# Editing a minibinder against a Flavobacteriales ATPase

The starting design is a helical, 79-residue minibinder modelled against an ATPase from unclassified Flavobacteriales, possibly a single domain of that protein.

Target sequence: MPRKLILIGPESTGKTTLSIYLAKLYNFDLIAEYSREYLSKKNNSYSYVDLKKIAIQQNQIEKDNNSEKIIIDTDLLTIKIWSEFKYGSCDPEIEKIISSYDRNKRYYLLLNDDIKWEYDPLRKNKNDRSEIFALHKNLLEKKGFNYSIIRGTAINRINNAIKVVEERFLSKN

Starting design: NEEEDEGEPVSPEGVAKYFKRLEKKFPDNEEVVYEILVLAAALGFTPKQFKEFAEKLEEMDDEELKEEAKKAMERVQKQ

Co-folded model of the target and the binder:
Amino acid sequence: MPRKLILIGPESTGKTTLSIYLAKLYNFDLIAEYSREYLSKKNNSYSYVDLKKIAIQQNQIEKDNNSEKIIIDTDLLTIKIWSEFKYGSCDPEIEKIISSYDRNKRYYLLLNDDIKWEYDPLRKNKNDRSEIFALHKNLLEKKGFNYSIIRGTAINRINNAIKVVEERFLSKN
Amino acid sequence: NEEEDEGEPVSPEGVAKYFKRLEKKFPDNEEVVYEILVLAAALGFTPKQFKEFAEKLEEMDDEELKEEAKKAMERVQKQ
């Protein structure tokens, strides 16, 4: 039975909103995306080394949570993609942590880039969403992680996510 | 106040009900309407608070709606 439900995918796909709602709906602990806190303290200015610092802290926060079921808004898979997309490489420590992920305890919800909402001024990668989505999908498949794609907009997205959670994350089959 | 309320979350059906009303007023901003309503439910609004908030949204124009969405996301991100 998977223990960790991870929402993953490009920016502005509704990951954060959906993760918060699902955590409230099921009364699960939520691990928020740490990069938001980290970057706010640096005025969104960062370097290659900052991605390693974010990854290490994000991993520690996850490891310190002992709840039976948790929801995670973004994990190190996204940080790896981010690092490679921006810098052409990824720190070996990030790779080492990812290689330690237990595939049987993790279930991913990969959000499709269906949203047409205008991006807020802080988003920098609006035109790359389709490419970022494909990178996430390829990484999940390449590494053998269990996942489902969440399609749809607005209420349809919530309903589709709930169906997958009930059938794939919470099911005892 | 969310901790003391212990209230149940607004159901997906409750969110959908008000979404259908509000999307008619904001046809070009349906995702903004969706996000505001889902964030309100996730922040722990009781069904009564949710109804009152949705009715307040019906009195807004598109620009006020976008500002409310920004405020809601900022509240969420500070938690």
């Amino acid at each position: 039975m998977p223990r960790k439900l991870i929402l993953i995918g490009p920016e502005s796909t509704g990951k954060t909103t959906l993760s918060i709602y699902l955590a409230k709906l099921y009364n699960f602990d939520l691990i928020a995306e740490y990069s938001r806190e980290y970057l706010s303290k640096k005025n969104n200015s960062y370097s290659y080394v900052d991605l390693k610092k974010i990854a290490i802290q994000q991993n520690q926060i996850e490891k310190d949570n002992n709840s039976e079921k948790i929801i995670i808004d973004t994990d190190l898979l996204t940080i790896k993609i981010w690092s490679e997309f921006k810098y052409g490489s990824c720190d070996p420590e990030i790779e080492k942590i990812i290689s330690s992920y237990d595939r049987n305890k993790r279930y991913y919800l990969l959000l499709n880039d269906d949203i047409k909402w205008e991006y807020d001024p802080l988003r920098k990668n609006k035109n790359d969403r389709s490419e970022i989505f494909a990178l996430h999908k390829n990484l999940l498949e390449k590494k053998g992680f269990n996942y489902s794609i969440i399609r749809g907009t607005a209420i349809n997205r919530i309903n589709n996510a709930i169906k997958v959670v009930e059938e794939r994350f919470l099911s005892k089959n | 106040n969310e901790e003391e309320d212990e209230g149940e979350p607004v159901s997906p059906e409750g969110v959908a009900k008000y979404f259908k009303r509000l999307e008619k007023k904001f046809p070009d901003n349906e995702e903004v309407v969706y996000e505001i309503l889902v964030l309100a439910a996730a922040l722990g609004f009781t069904p009564k608070q949710f109804k009152e908030f949705a009715e307040k949204l019906e009195e807004m124009d598109d620009e006020e709606l976008k500002e409310e969405a920004k405020k809601a996301m900022e509240r969420v991100q500070k938690q």

Binder helix 1 rests against target L25, A154, I155 and I162. Helix 2 runs from target I115 and W117 across T17, I20, Y21 and I158, and helix 4 reaches I20. Structures and outcomes are computed, not measured: each effect reflects how a predicted interface is rated. Each round edits the incumbent, the best design so far, and edited positions are always the binder's.

## Round 1

The edits are F to Y at positions 19 and 53. F19 lies against target A154 and I155, while F53 is off the interface. After both edits, the binder is predicted to bind tighter, and this variant becomes the incumbent.

Y19 keeps the same partners, and binder E35, L39 and A42 pick up target T17, I20 and K24, respectively. Helix 2 may settle better, but neither edit is tested alone.

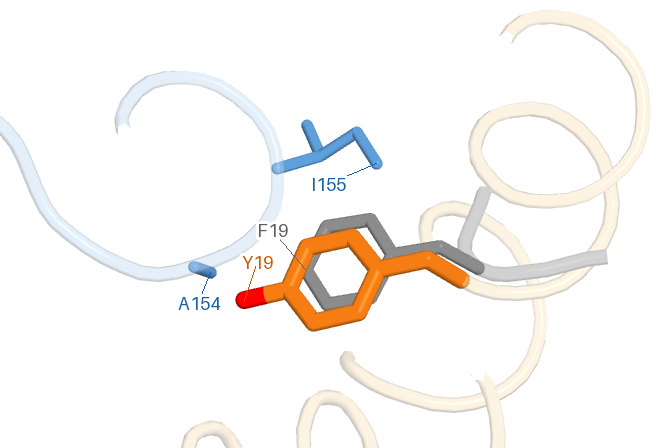
F to Y at position 19 beside target A154 and I155, with the old side chain gray, the new one orange and target residues blue. The close-ups each come from a single predicted structure, whose polar contacts are dashed; the description keeps to bonds found in a majority of the models.

## Round 2

The edit is E to V at position 31, where the glutamate forms a salt bridge with target R157. Modelling suggests poorer binding, so the incumbent stays.

V31 touches target I115 and Y119 instead. Nonpolar contact seems a poor substitute for a carboxylate that can make polar bonds.

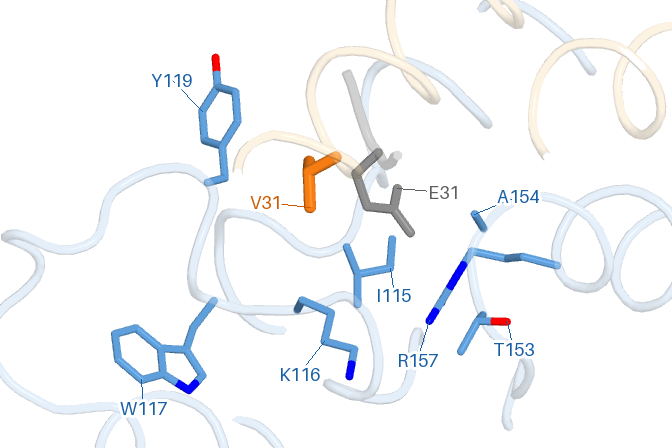
E to V at position 31, with target I115, Y119, A154 and R157.

## Round 3

The edit is V to I at position 33, which has no lasting target contact. If it were made, binding would be expected to stay about the same, and it is not kept.

I33 also stays off the target, so its extra carbon presumably adds little.

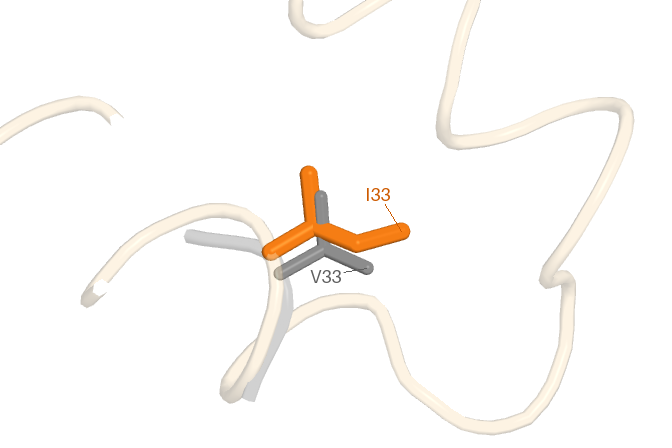
V to I at position 33, with no target residue near enough to draw.

## Round 4

The edits are E to F at position 35 and V to H at position 76. E35 touches target T17, and V76 touches target I20. This variant is predicted to bind far worse and is dropped.

The model cannot place the binder reliably. Either ring might crowd the target helix, but their effects cannot be separated.

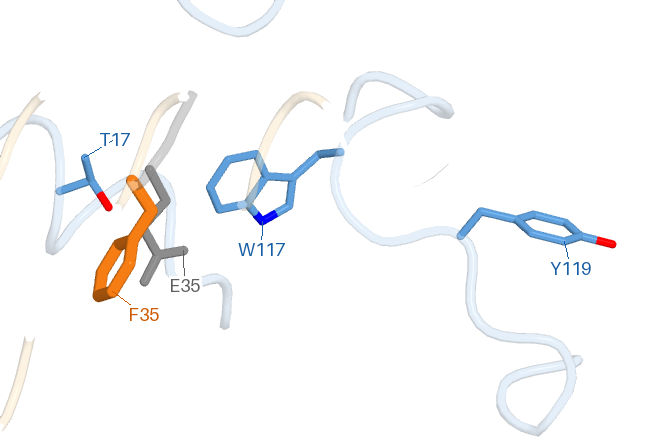
E to F at position 35, with target T17, W117 and Y119.

## Round 5

The edit is L to H at position 39, where leucine sits against target T17 and I20. The binder is expected to hold on much more loosely than the incumbent, which stays.

H39 retains T17 but loses I20, and binder M73 loses I20 too. A polar side chain probably covers this greasy spot poorly.

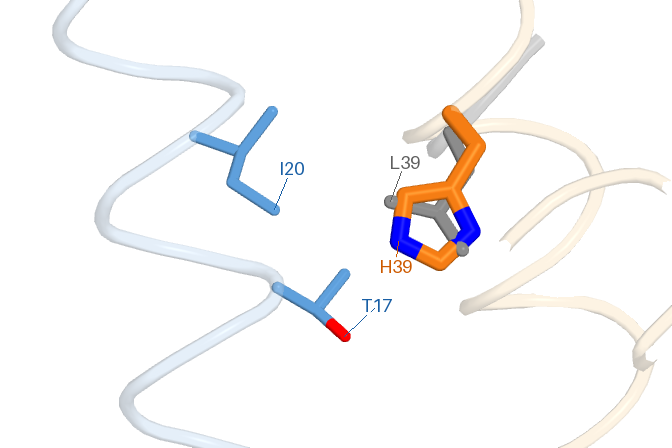
L to H at position 39, with target T17 and I20.

## Round 6

The edits are Y to A at position 34 and V to A at position 76. Y34 contacts target A154, I155, R157 and I158, and V76 contacts target I20. After these edits, the binder is predicted to bind much tighter, making this the new incumbent.

A34 keeps A154 and I155, and A76 keeps I20. Binder E35 gains a hydrogen bond to target T17, binder M73 also reaches T17, and binder E31 meets target T153. Less bulk may let the helices sit closer, though the credit belongs to the pair.

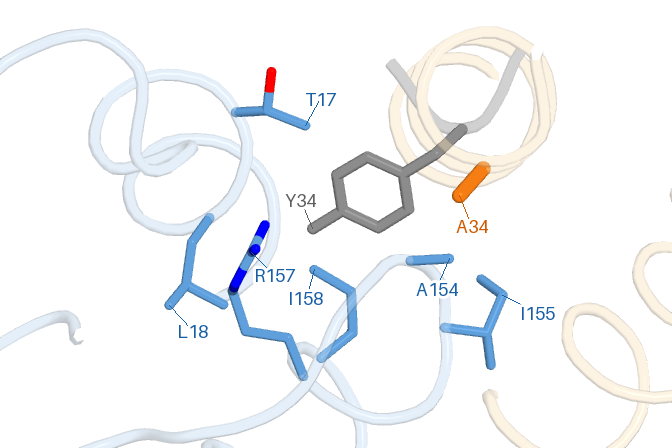
Y to A at position 34, with target A154, I155, R157 and I158.

## Round 7

The edits are Y to H at position 19 and V to A at position 38. Y19 touches target A154 and I155, and V38 nestles among target T17, Y21 and I158. The prediction is much poorer binding, and neither edit is kept.

H19 retains its partners, but A38 only grazes those of the valine. An underfilled pocket is plausible, although the more polar histidine may contribute.

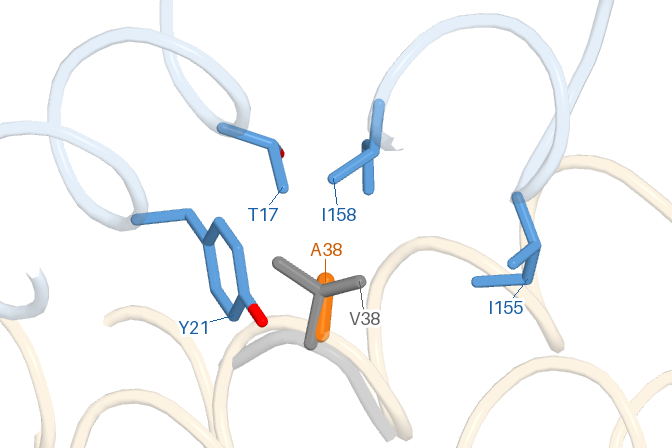
V to A at position 38, with target T17, Y21 and I158.

## Round 8

The edits are P to L at position 12 and V to Y at position 38. P12 rests on target L25 and I162, and V38 on target T17, Y21 and I158. With both made, binding is expected to be badly compromised, so the incumbent stands.

L12 trades L25 for Y21, while Y38 trades T17 for I155. Tyrosine may overfill a valine-sized space, but losing the proline could also matter.

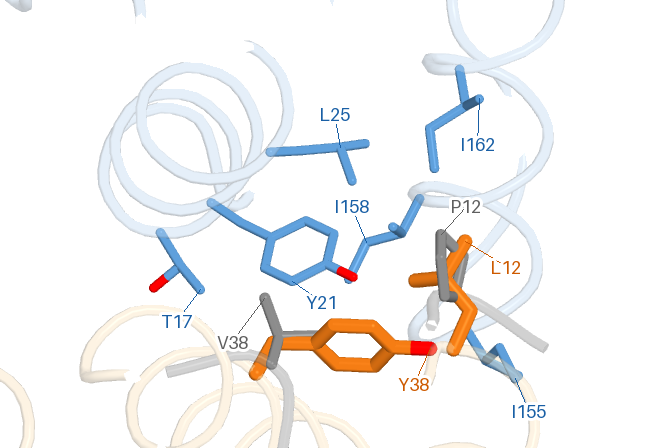
V to Y at position 38 and P to L at position 12, with target T17, Y21, L25, I155, I158 and I162.

## Round 9

The edits are E to D at position 31 and A to G at position 42. E31 touches target I115, T153 and A154, hydrogen-bonds to the A154 backbone and pairs with R157. A42 touches target Y21 and K24. The variant is predicted to bind about the same and is not adopted.

D31 keeps I115 and the backbone hydrogen bond without the salt bridge, suggesting that the bridge is dispensable. G42 makes only glancing contact.

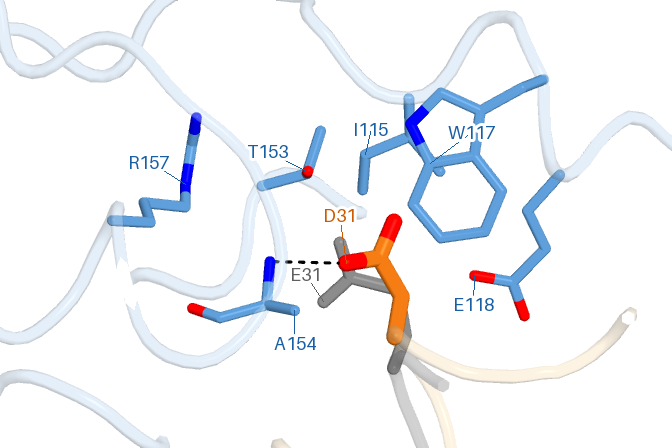
E to D at position 31, with target I115, T153, A154 and R157.

## Round 10

The edit is A to T at position 16, where alanine just brushes target I155 and N159. The binder is expected to hold on more tightly than the incumbent, and the edit is carried forward.

Binder T16 now leans on I155 and hydrogen-bonds to N159. With both a methyl and a hydroxyl, threonine appears to suit this mixed surface.

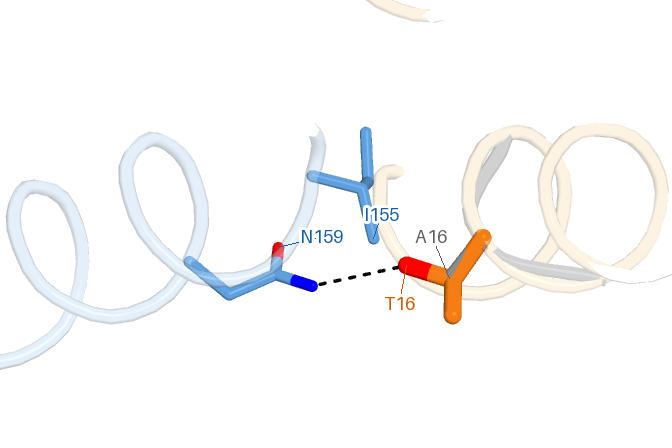
A to T at position 16, with target I155 and N159.

## Round 11

The edits are E to W at position 30 and E to N at position 31. E30 skims target A154, while E31 touches target I115, T153 and A154 and bonds to the A154 backbone. After these edits, the binder is predicted to bind far more loosely, and both are discarded.

W30 takes over I115 and T153, N31 disengages, and the binder shifts, with P12 and T16 losing nonpolar contacts. The added bulk, the lost charges or both may unseat it.

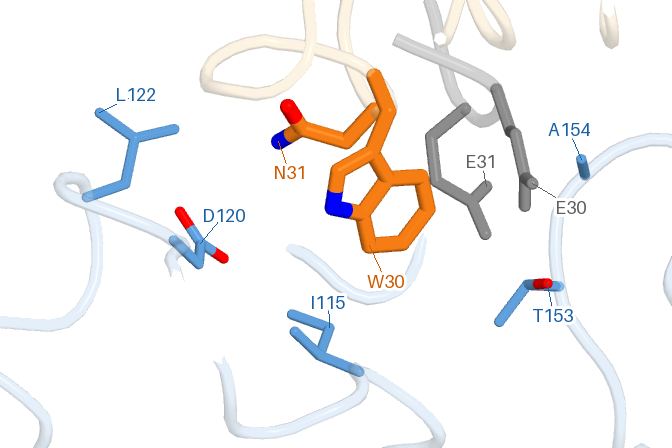
E to W at position 30 and E to N at position 31, with target I115, T153 and A154.

## Round 12

The edits are L to N at position 39 and A to G at position 42. L39 covers target T17 and I20, and A42 meets target I20 and Y21. Modelling suggests poorer binding, leaving the incumbent in place.

Both new residues make only faint contact, and binder M73 loses target T16 and T17. Since G42 appeared tolerated in round 9, asparagine is the likelier cause.

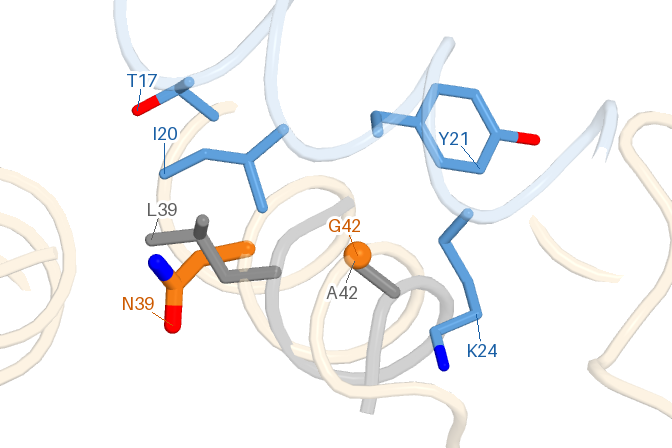
L to N at position 39 and A to G at position 42, with target T17, I20, Y21 and K24.

## Round 13

The edit is L to N at position 39 alone, replacing the leucine over target T17 and I20. Computed binding is severely compromised, so the edit is dropped.

No dependable placement emerges. As with histidine, a polar side chain seems unable to replace leucine. The contacts do not explain why the loss was smaller alongside G42.

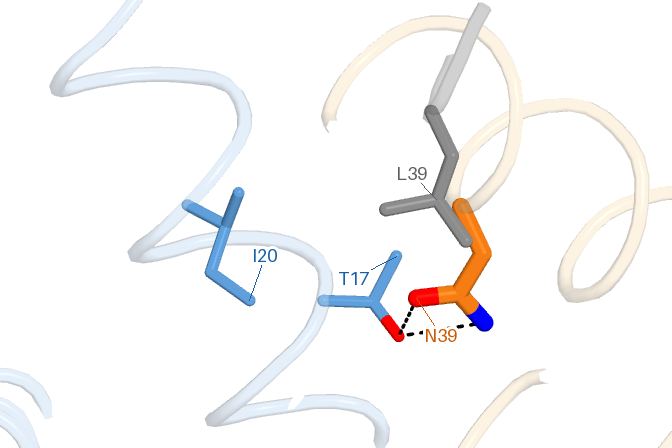
L to N at position 39, with target T17 and I20.

## Round 14

The edits are E to D at position 35 and Q to G at position 79. E35 touches and hydrogen-bonds to target T17, while Q79 grazes target K24. This variant is predicted to bind much like the incumbent, which stays.

D35 preserves both interactions with T17, so a shorter acid appears sufficient. G79 gives up only a marginal contact.

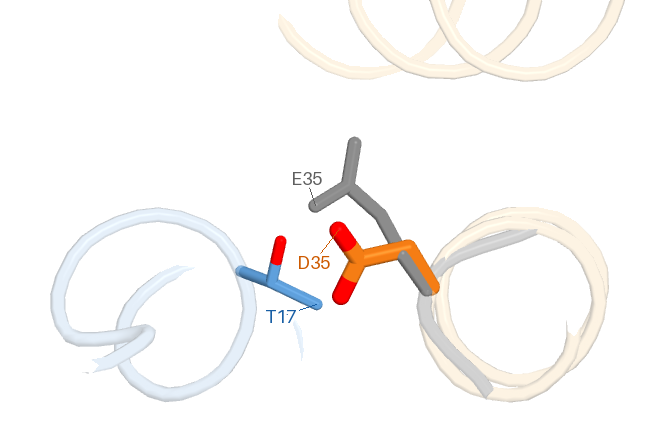
E to D at position 35, with target T17.

## Round 15

The edits are T to Y at position 16 and A to L at position 42. Binder T16 touches target I155 and bonds to N159, and A42 meets target I20 and Y21. The binder is expected to hold on far more loosely than the incumbent, and neither edit is kept.

The model finds no convincing arrangement. Either larger side chain might prevent a close approach.

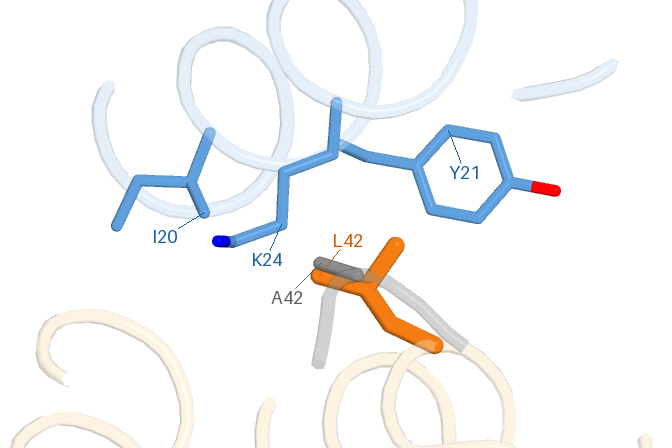
A to L at position 42, with target I20, Y21 and K24.

## Round 16

The edits are P to A at position 27, in a loop off the interface, and A to V at position 42, against target I20 and Y21. After these edits, the binder is predicted to bind more loosely, so the incumbent stays.

V42 adds target K24, but binder L39 loses target I20 and binder A41 loses target Y21. Valine may prop the helices apart, though the loop edit could contribute.

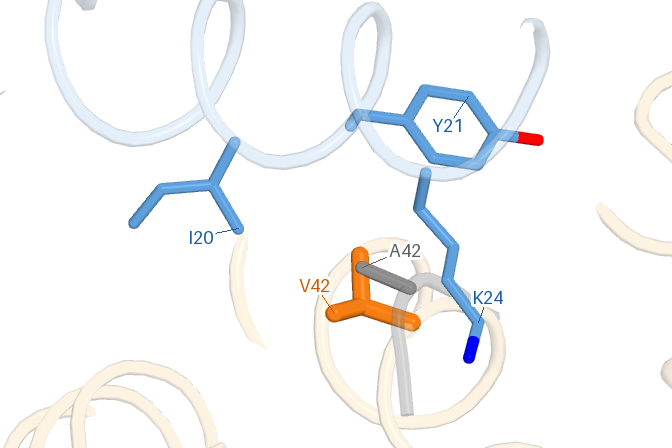
A to V at position 42, with target I20, Y21 and K24.

## What the predictions favor

The best design comes from round 10 and carries T16, Y19, A34, Y53 and A76. Its interface is modelled with confidence, and it is predicted to bind far better than the start.

Final design: NEEEDEGEPVSPEGVTKYYKRLEKKFPDNEEVVAEILVLAAALGFTPKQFKEYAEKLEEMDDEELKEEAKKAMERAQKQ

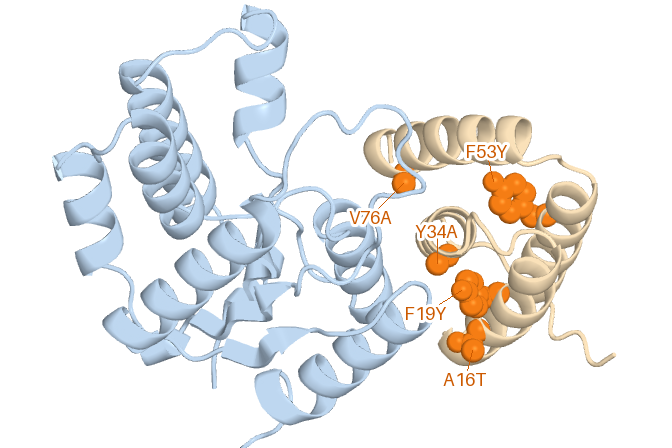
The final complex, with the target pale blue, the binder pale orange and side chains that differ from the start as orange spheres.

The predictions favor a close-fitting nonpolar center: binder L39 over target T17 and I20, and binder V38 among target T17, Y21 and I158. Small residues suit binder positions 34, 42 and 76. On helix 1, binder P12 covers target L25 and I162, and binder Y19 covers target A154 and I155. Apart from L39, these preferences rest on paired edits.

Around that center, the models favor hydrogen bonds: threonine at binder position 16 for target N159, an acid at 31 for the target A154 backbone, and an acid at 35 for target T17.

They disfavor polar replacements at binder position 39 and valine at 31. More tentatively, they argue against resizing binder V38 or adding bulk at binder positions 16, 30, 35, 42 and 76.